# A minibinder for a Nocardia WhiB family regulator

The target is a WhiB family transcriptional regulator from Nocardia.

Target sequence: MTKTVTALDDSAPSTDWRNQAACAGHPDPDLWFPISSDDPATEAKKICWDYCPVRDVCGMIAVRTGEQYAVAGGYRTSDPDERAQLREWLGFGRSAASRVRCTECGATFSTRAKFNTCEDCRGFAPVEDLHRHINALLDAGRSARSIAASASVGVSTICKLAKKEDGWQNVHKTIARRILAITLDDVHAITLDADAVA

Starting binder sequence: SAEKIIKLFKKLEEEGLLPEGFYEAGEKVYKKLIKETKDDEEIKKYLISWAKFRLEHMGLSDPEKKKFEKNVEKVVKLLQ

The two are predicted to dock like this:
Amino acid sequence: MTKTVTALDDSAPSTDWRNQAACAGHPDPDLWFPISSDDPATEAKKICWDYCPVRDVCGMIAVRTGEQYAVAGGYRTSDPDERAQLREWLGFGRSAASRVRCTECGATFSTRAKFNTCEDCRGFAPVEDLHRHINALLDAGRSARSIAASASVGVSTICKLAKKEDGWQNVHKTIARRILAITLDDVHAITLDADAVA
Amino acid sequence: SAEKIIKLFKKLEEEGLLPEGFYEAGEKVYKKLIKETKDDEEIKKYLISWAKFRLEHMGLSDPEKKKFEKNVEKVVKLLQ
């Protein structure tokens, strides 16, 4: 098992975690910037909660920087009650930890936060295995777009991982697992479908 | 003032120093903000946070992103 990297560890290699957020590259970025007090930001929050693997990092940064405008970490930070909920979700002000079973790996862990995944599963791993796997899929005829669709990630994520661009030394383990789950058998099936599109 | 930010966005976009459509989007945000508050400092803070977020999420290349972010920071400094 390679060393787990967290985005908030100042001594760790860069994770480029913002490129891995569910909101990155979204066609309507203003969804994350509600203006009216009547705007509950429901769609942006749903995307954050349902799809963003770095929601914990995003929320912690928002707390550290005093963000009061964006939807961050899945919370409308322009609302003082939601800012308080974000802090509570992250474990601020809690004196006792709870034992929780990680929904990703099944391990039991203790946390003052309201997370349902353990620190290891919320971590980042080196991109080396992904770089090799993505290039194997490309060499077998998968397009970057089809790989991205199969892994539920942005096409730019696949392209950057294929090239090992600077700043992408580590990838979130949820994204890594999605990509590594694509096999050559899956590539064969997708290639047949892709011929109809090309 | 916050209105000056919007005027600077317009000039910068006309010179190719901000992405196409940036000023129009910022003007819409500004017009909504002034209906919600008269606190000029809060409007300025909102616009700066919004501008940085939008640049991060428009699908720009990293060099373009860095260039445009520097131009937004220049606007911030002119208004301090």

All structures and binding effects described here are computational predictions, not experimental measurements.

1. Replacing G with N at position 59 of the binder is expected to hurt binding. This loop glycine makes no lasting target contact, and the variant cannot be placed reliably. The loop may need a backbone conformation that glycine adopts more easily. The starting design remains the parent sequence.

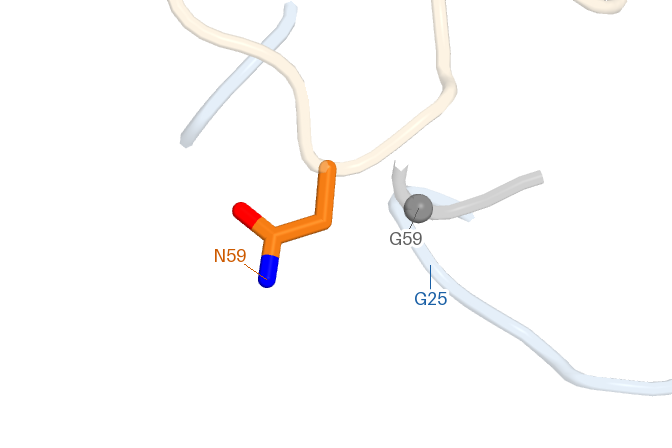
G to N at position 59 near target G25, with the old side chain gray, the new one orange and target residues blue. Dashes in these pictures mark polar contacts in a single prediction; the description keeps to bonds found in a majority of the models.

2. With Y to G at position 46 and F to I at position 53, the binder is predicted to bind much more weakly. Both sites lie in helix 3. Y46 packs against target F33, I35 and Y69 and hydrogen-bonds to the backbone of F33 and P34, while F53 covers target C23, P29, W32 and F33. Removing both rings probably strips away much of the buried surface, and no dependable pose remains.

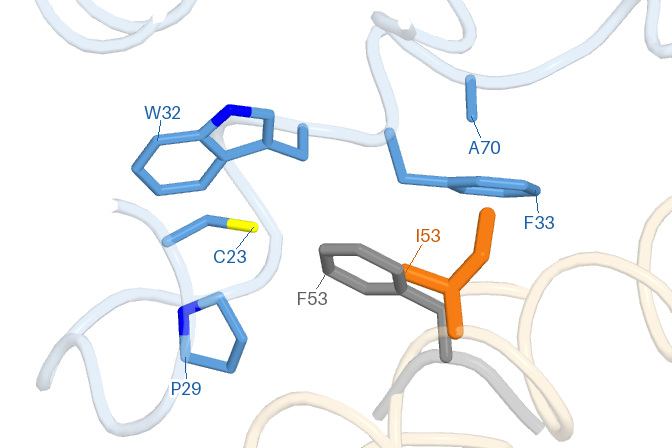
F to I at position 53, with target C23, P29, W32, F33 and A70.

3. Together, E to D at position 42 and K to E at position 45 are predicted to destabilize the complex greatly. In the parent sequence, these helix 3 residues meet target Y69, E42 by a hydrogen bond and K45 by packing. The variant's placement is uncertain, but shorter reach, reversed charge or both could be responsible.

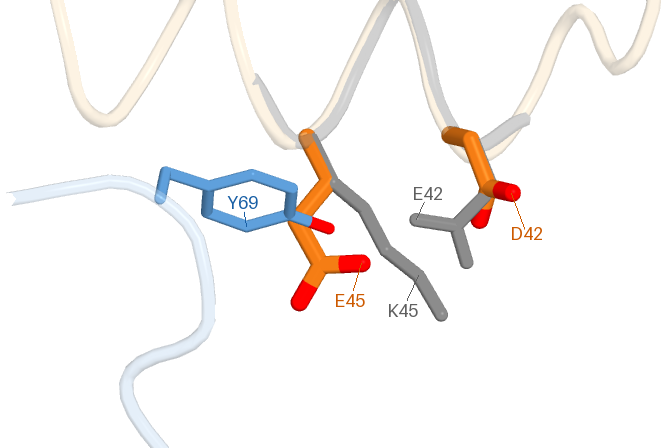
The replacements at positions 42 and 45, overlaid on the parent pose by target Y69.

4. The next variant combines L to Q at position 33, E to F at position 36 and Y to E at position 46. It is expected to hurt binding severely. The binder's L33 and E36, in helix 2, rest on target I35 and S36 respectively. No clear binding arrangement emerges, plausibly because polar groups replace both L33 and Y46 around the hydrophobic I35.

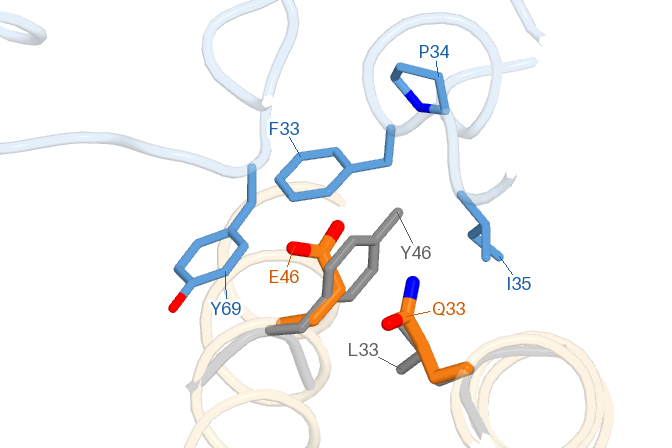
The replacements at positions 33 and 46, overlaid on the parent pose by target F33, P34, I35 and Y69.

5. Y to H at position 46, paired with F to A at position 53, is predicted to make binding far weaker. Histidine keeps a smaller, more polar ring, but alanine offers little to the patch around target W32 and F33. The model finds no convincing pose. As in variant 2, the two replacements cannot be judged separately.

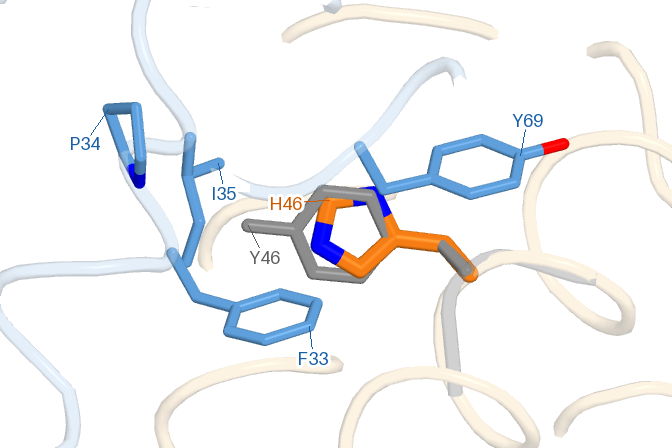
Y to H at position 46, overlaid on the parent pose by target F33, P34, I35 and Y69.

6. Replacing H with F at position 57 is predicted to destabilize the complex. H57, in helix 3, lies against target C23 and A24. Phenylalanine is larger and lacks the ring nitrogens, so shape or polarity may matter, although the new contacts are too uncertain to decide.

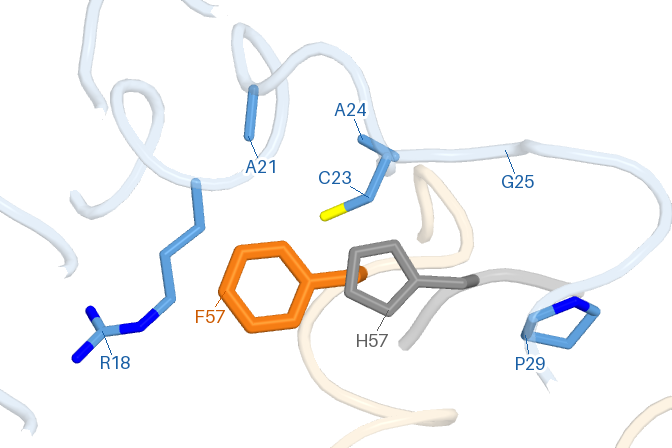
H to F at position 57, with target R18, A21, C23, A24, G25 and P29.

7. A variant with E to K at both positions 36 and 42 is predicted to bind more weakly. The glutamates pack on target S36 and hydrogen-bond to target Y69, respectively. Lysine cannot accept a hydrogen bond as a carboxylate does, which may contribute, but the variant's position on the target is unresolved.

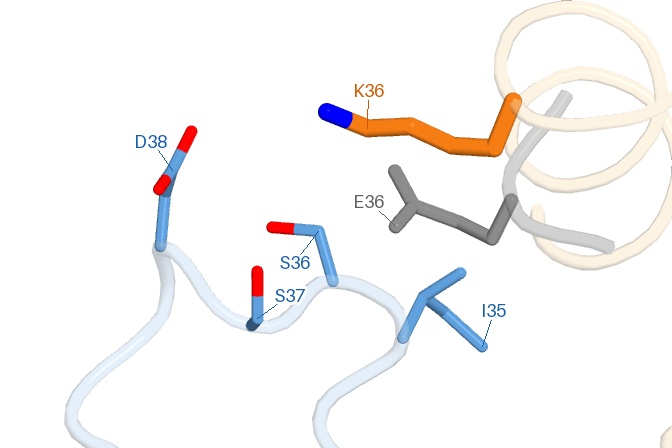
E to K at position 36, with target I35, S36, S37 and D38.

8. Combining L to S at position 33 with H to I at position 57 is expected to hurt considerably. Serine is probably too small and polar to cover target I35 as leucine does, while isoleucine changes the shape presented to target C23 and A24. Without a trustworthy pose, their shares of the loss are unknown.

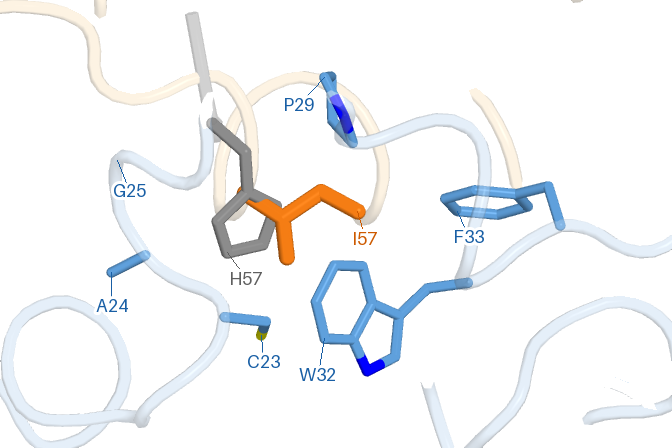
H to I at position 57, with target C23, A24, G25, P29, W32 and F33.

9. L to E at position 33 and E to V at position 42 are together predicted to destabilize the complex strongly. The first puts a charge where leucine meets target I35, and the second removes the group that hydrogen-bonds to target Y69. Either could explain why no well-defined complex is obtained.

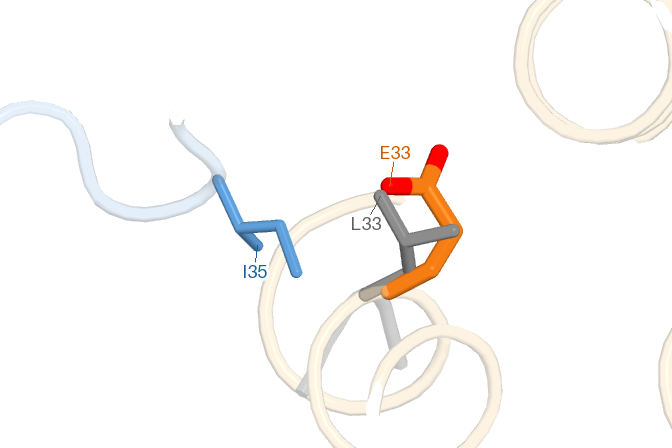
L to E at position 33, overlaid on the parent pose by target I35.

10. With V to M at position 29 and E to D at position 56, the binder is predicted to bind more tightly. V29, in helix 2, touches only target I35, whereas the longer methionine also reaches target D30 and F33. In helix 3, D56 keeps the packing on target R18 and adds a salt bridge to it. Elsewhere, E36 gains contact with target I35, and the L60 backbone hydrogen-bonds to target N19. Both replacements plausibly contribute, and this variant becomes the parent sequence.

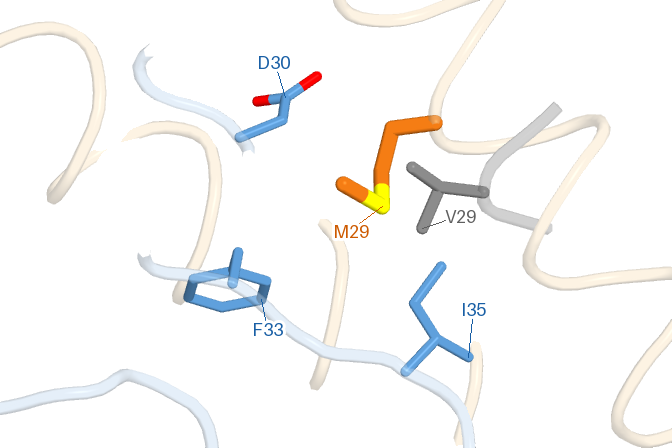
V to M at position 29, with target D30, F33 and I35.

11. S to A at position 49, together with L to V at position 55, is expected to help. Alanine gives up serine's hydrogen bond to target E67 but still packs on target F33 and Y69. A small nonpolar group may suit these rings, and alanine also favors the helix. Position 55, likewise in helix 3, stays off the interface. W50 gains packing on target D30, while H57 loses a backbone hydrogen bond with target G25. Both replacements are carried forward.

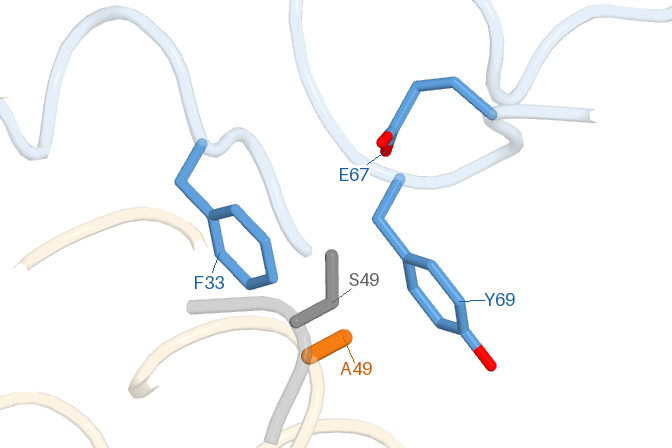
S to A at position 49, with target F33, E67 and Y69.

12. Replacing K with M at position 32 is predicted to weaken binding sharply. K32, in helix 2, packs on target I35, which methionine might seem equally able to do, yet the variant has no reliable pose. That contact does not explain the loss, though the missing positive charge may matter.

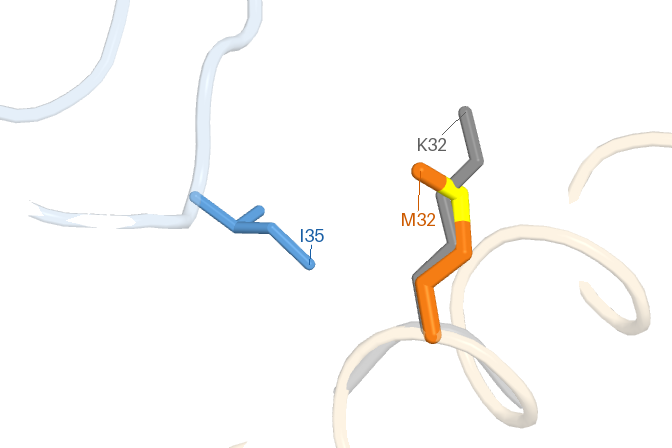
K to M at position 32, overlaid on the parent pose by target I35.

13. Y to A at position 23 is predicted to stabilize the complex. Neither side chain at this helix 2 site keeps contact with the target, but H57 now packs on and hydrogen-bonds to target R18. The benefit is presumably indirect, perhaps through a shift in how the binder's helices sit. A23 joins the parent sequence.

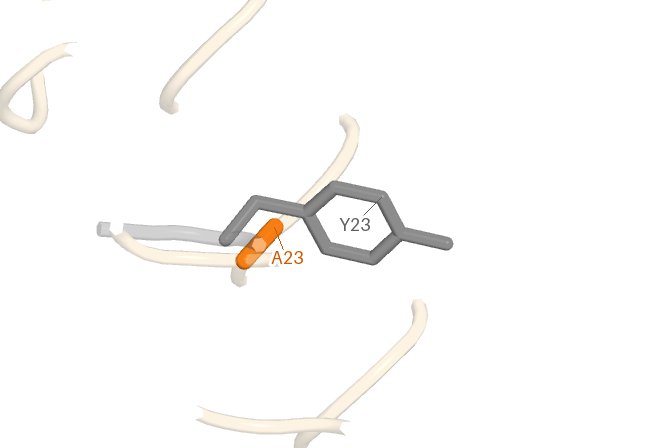
Y to A at position 23, with no target residue close enough to show.

14. E to K at position 20 and E to N at position 36 are expected to leave binding essentially unchanged. Position 20 lies in a loop off the interface. The shorter N36 only grazes target I35 and S36, where glutamate packs, suggesting that this contact tolerates some loosening. The parent sequence stays.

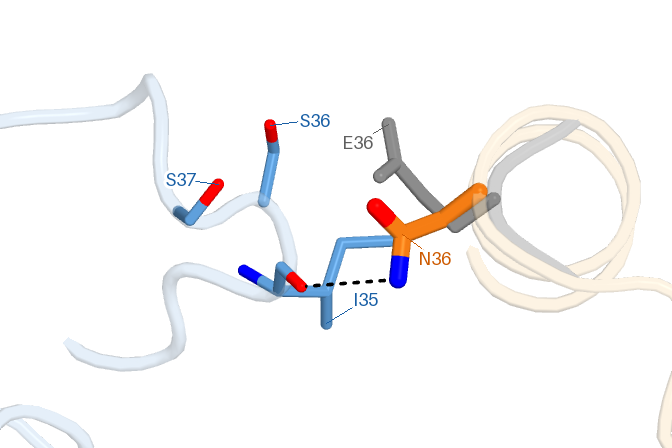
E to N at position 36, with target I35, S36 and S37.

15. A variant carrying L to M at position 33, A to Y at position 49 and W to L at position 50 is predicted to bind far more weakly. Its docking is uncertain. Tyrosine may crowd target F33 and Y69, and leucine cannot supply the hydrogen bond from W50, in helix 3, to target D30. Any effect of methionine beside target I35 is masked.

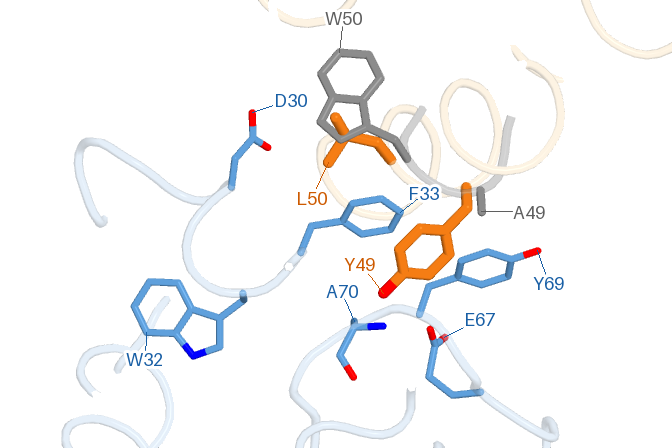
The replacements at positions 49 and 50, overlaid on the parent pose by target D30, W32, F33, E67, Y69 and A70.

16. K to E at position 7, with H to Q at position 57, is expected to hurt greatly. Position 7, in helix 1, stays clear of the target. Q57 abandons target R18, instead packing on target C23 and P29 and hydrogen-bonding to the C23 backbone. W50 loses its packing on target D30, and L60 its bond to target N19. These losses appear to outweigh the relief of separating binder D62 from the like-charged target D16.

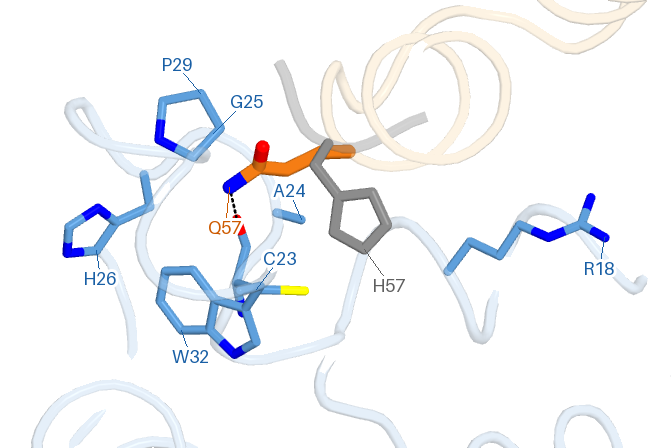
H to Q at position 57, with target R18, C23, A24, G25, H26, P29 and W32.

17. Replacing F with M at position 22 is predicted to destabilize the complex. Neither residue at this helix 2 site engages the target. H57 gains packing on target C23 and a backbone hydrogen bond with target G25, and K65 forms a salt bridge with target D16. These gains do not explain the outcome; phenylalanine may instead support the binder's fold.

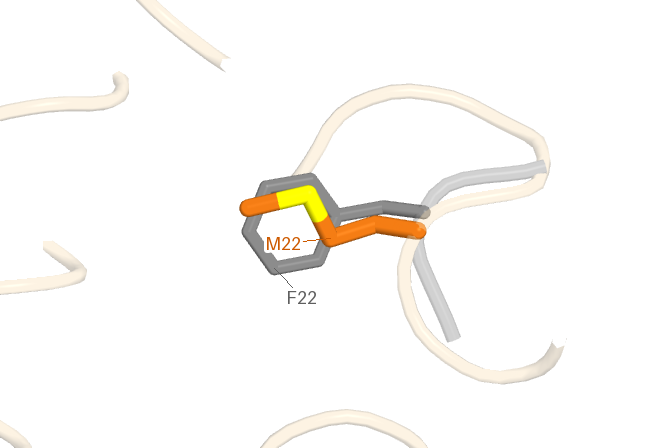
F to M at position 22, with no target residue close enough to show.

18. With K to R at position 32, D to P at position 40 and Y to K at position 46, the binder is predicted to bind more tightly. R32 keeps both the positive charge and the packing on target I35. P40, in helix 3, makes no steady target contact. By now Y46 only packs on target I35 and Y69; K46 retains the Y69 contact and hydrogen-bonds to the I35 backbone. Its long chain and terminal amine may suit this mixed surface, although no replacement is tested alone. All three are kept.

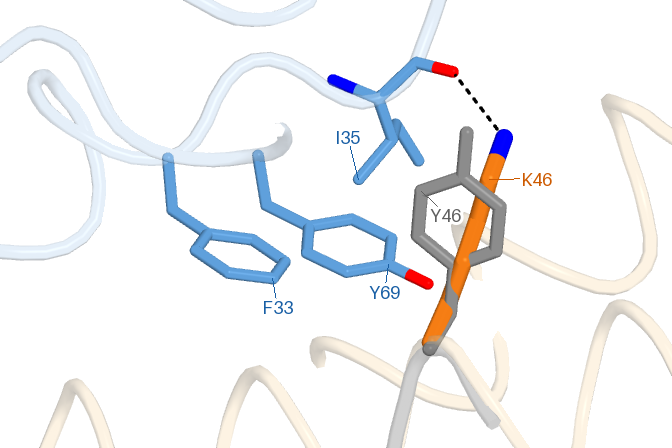
Y to K at position 46, with target F33, I35 and Y69.

Variant 18 is the best design overall and is predicted to bind much more tightly than the starting binder, with a well-defined interface.

Final sequence: SAEKIIKLFKKLEEEGLLPEGFAEAGEKMYKRLIKETKDPEEIKKKLIAWAKFRVDHMGLSDPEKKKFEKNVEKVVKLLQ

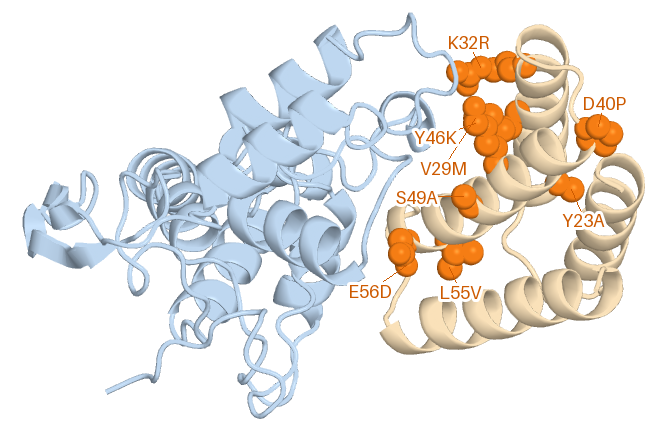
The final complex, with the target pale blue, the binder pale orange and side chains that differ from the start as orange spheres.

The predictions favor hydrophobic coverage of target P29, W32, F33, I35 and Y69. The binder supplies it with a long M29, a nonpolar L33, a small A49 and the rings of W50 and F53. Positions 32 and 46 appear to suit long, positively charged side chains that can also pack.

Polar partners complete the favored interface. Binder W50 hydrogen-bonds to target D30, and R54 forms a salt bridge with it. D56 and H57 meet target R18, the L60 backbone bonds to target N19, and E36 and D62 bond to target S36 and S14, respectively.

The predictions argue against removing the charge at position 32 or replacing F22, G59 or H57. Variants with a polar residue at 33, a smaller one at 50 or 53, a bulky one at 49, or replacements at 42 or 45 also fare poorly, though each carries other changes that may share the blame.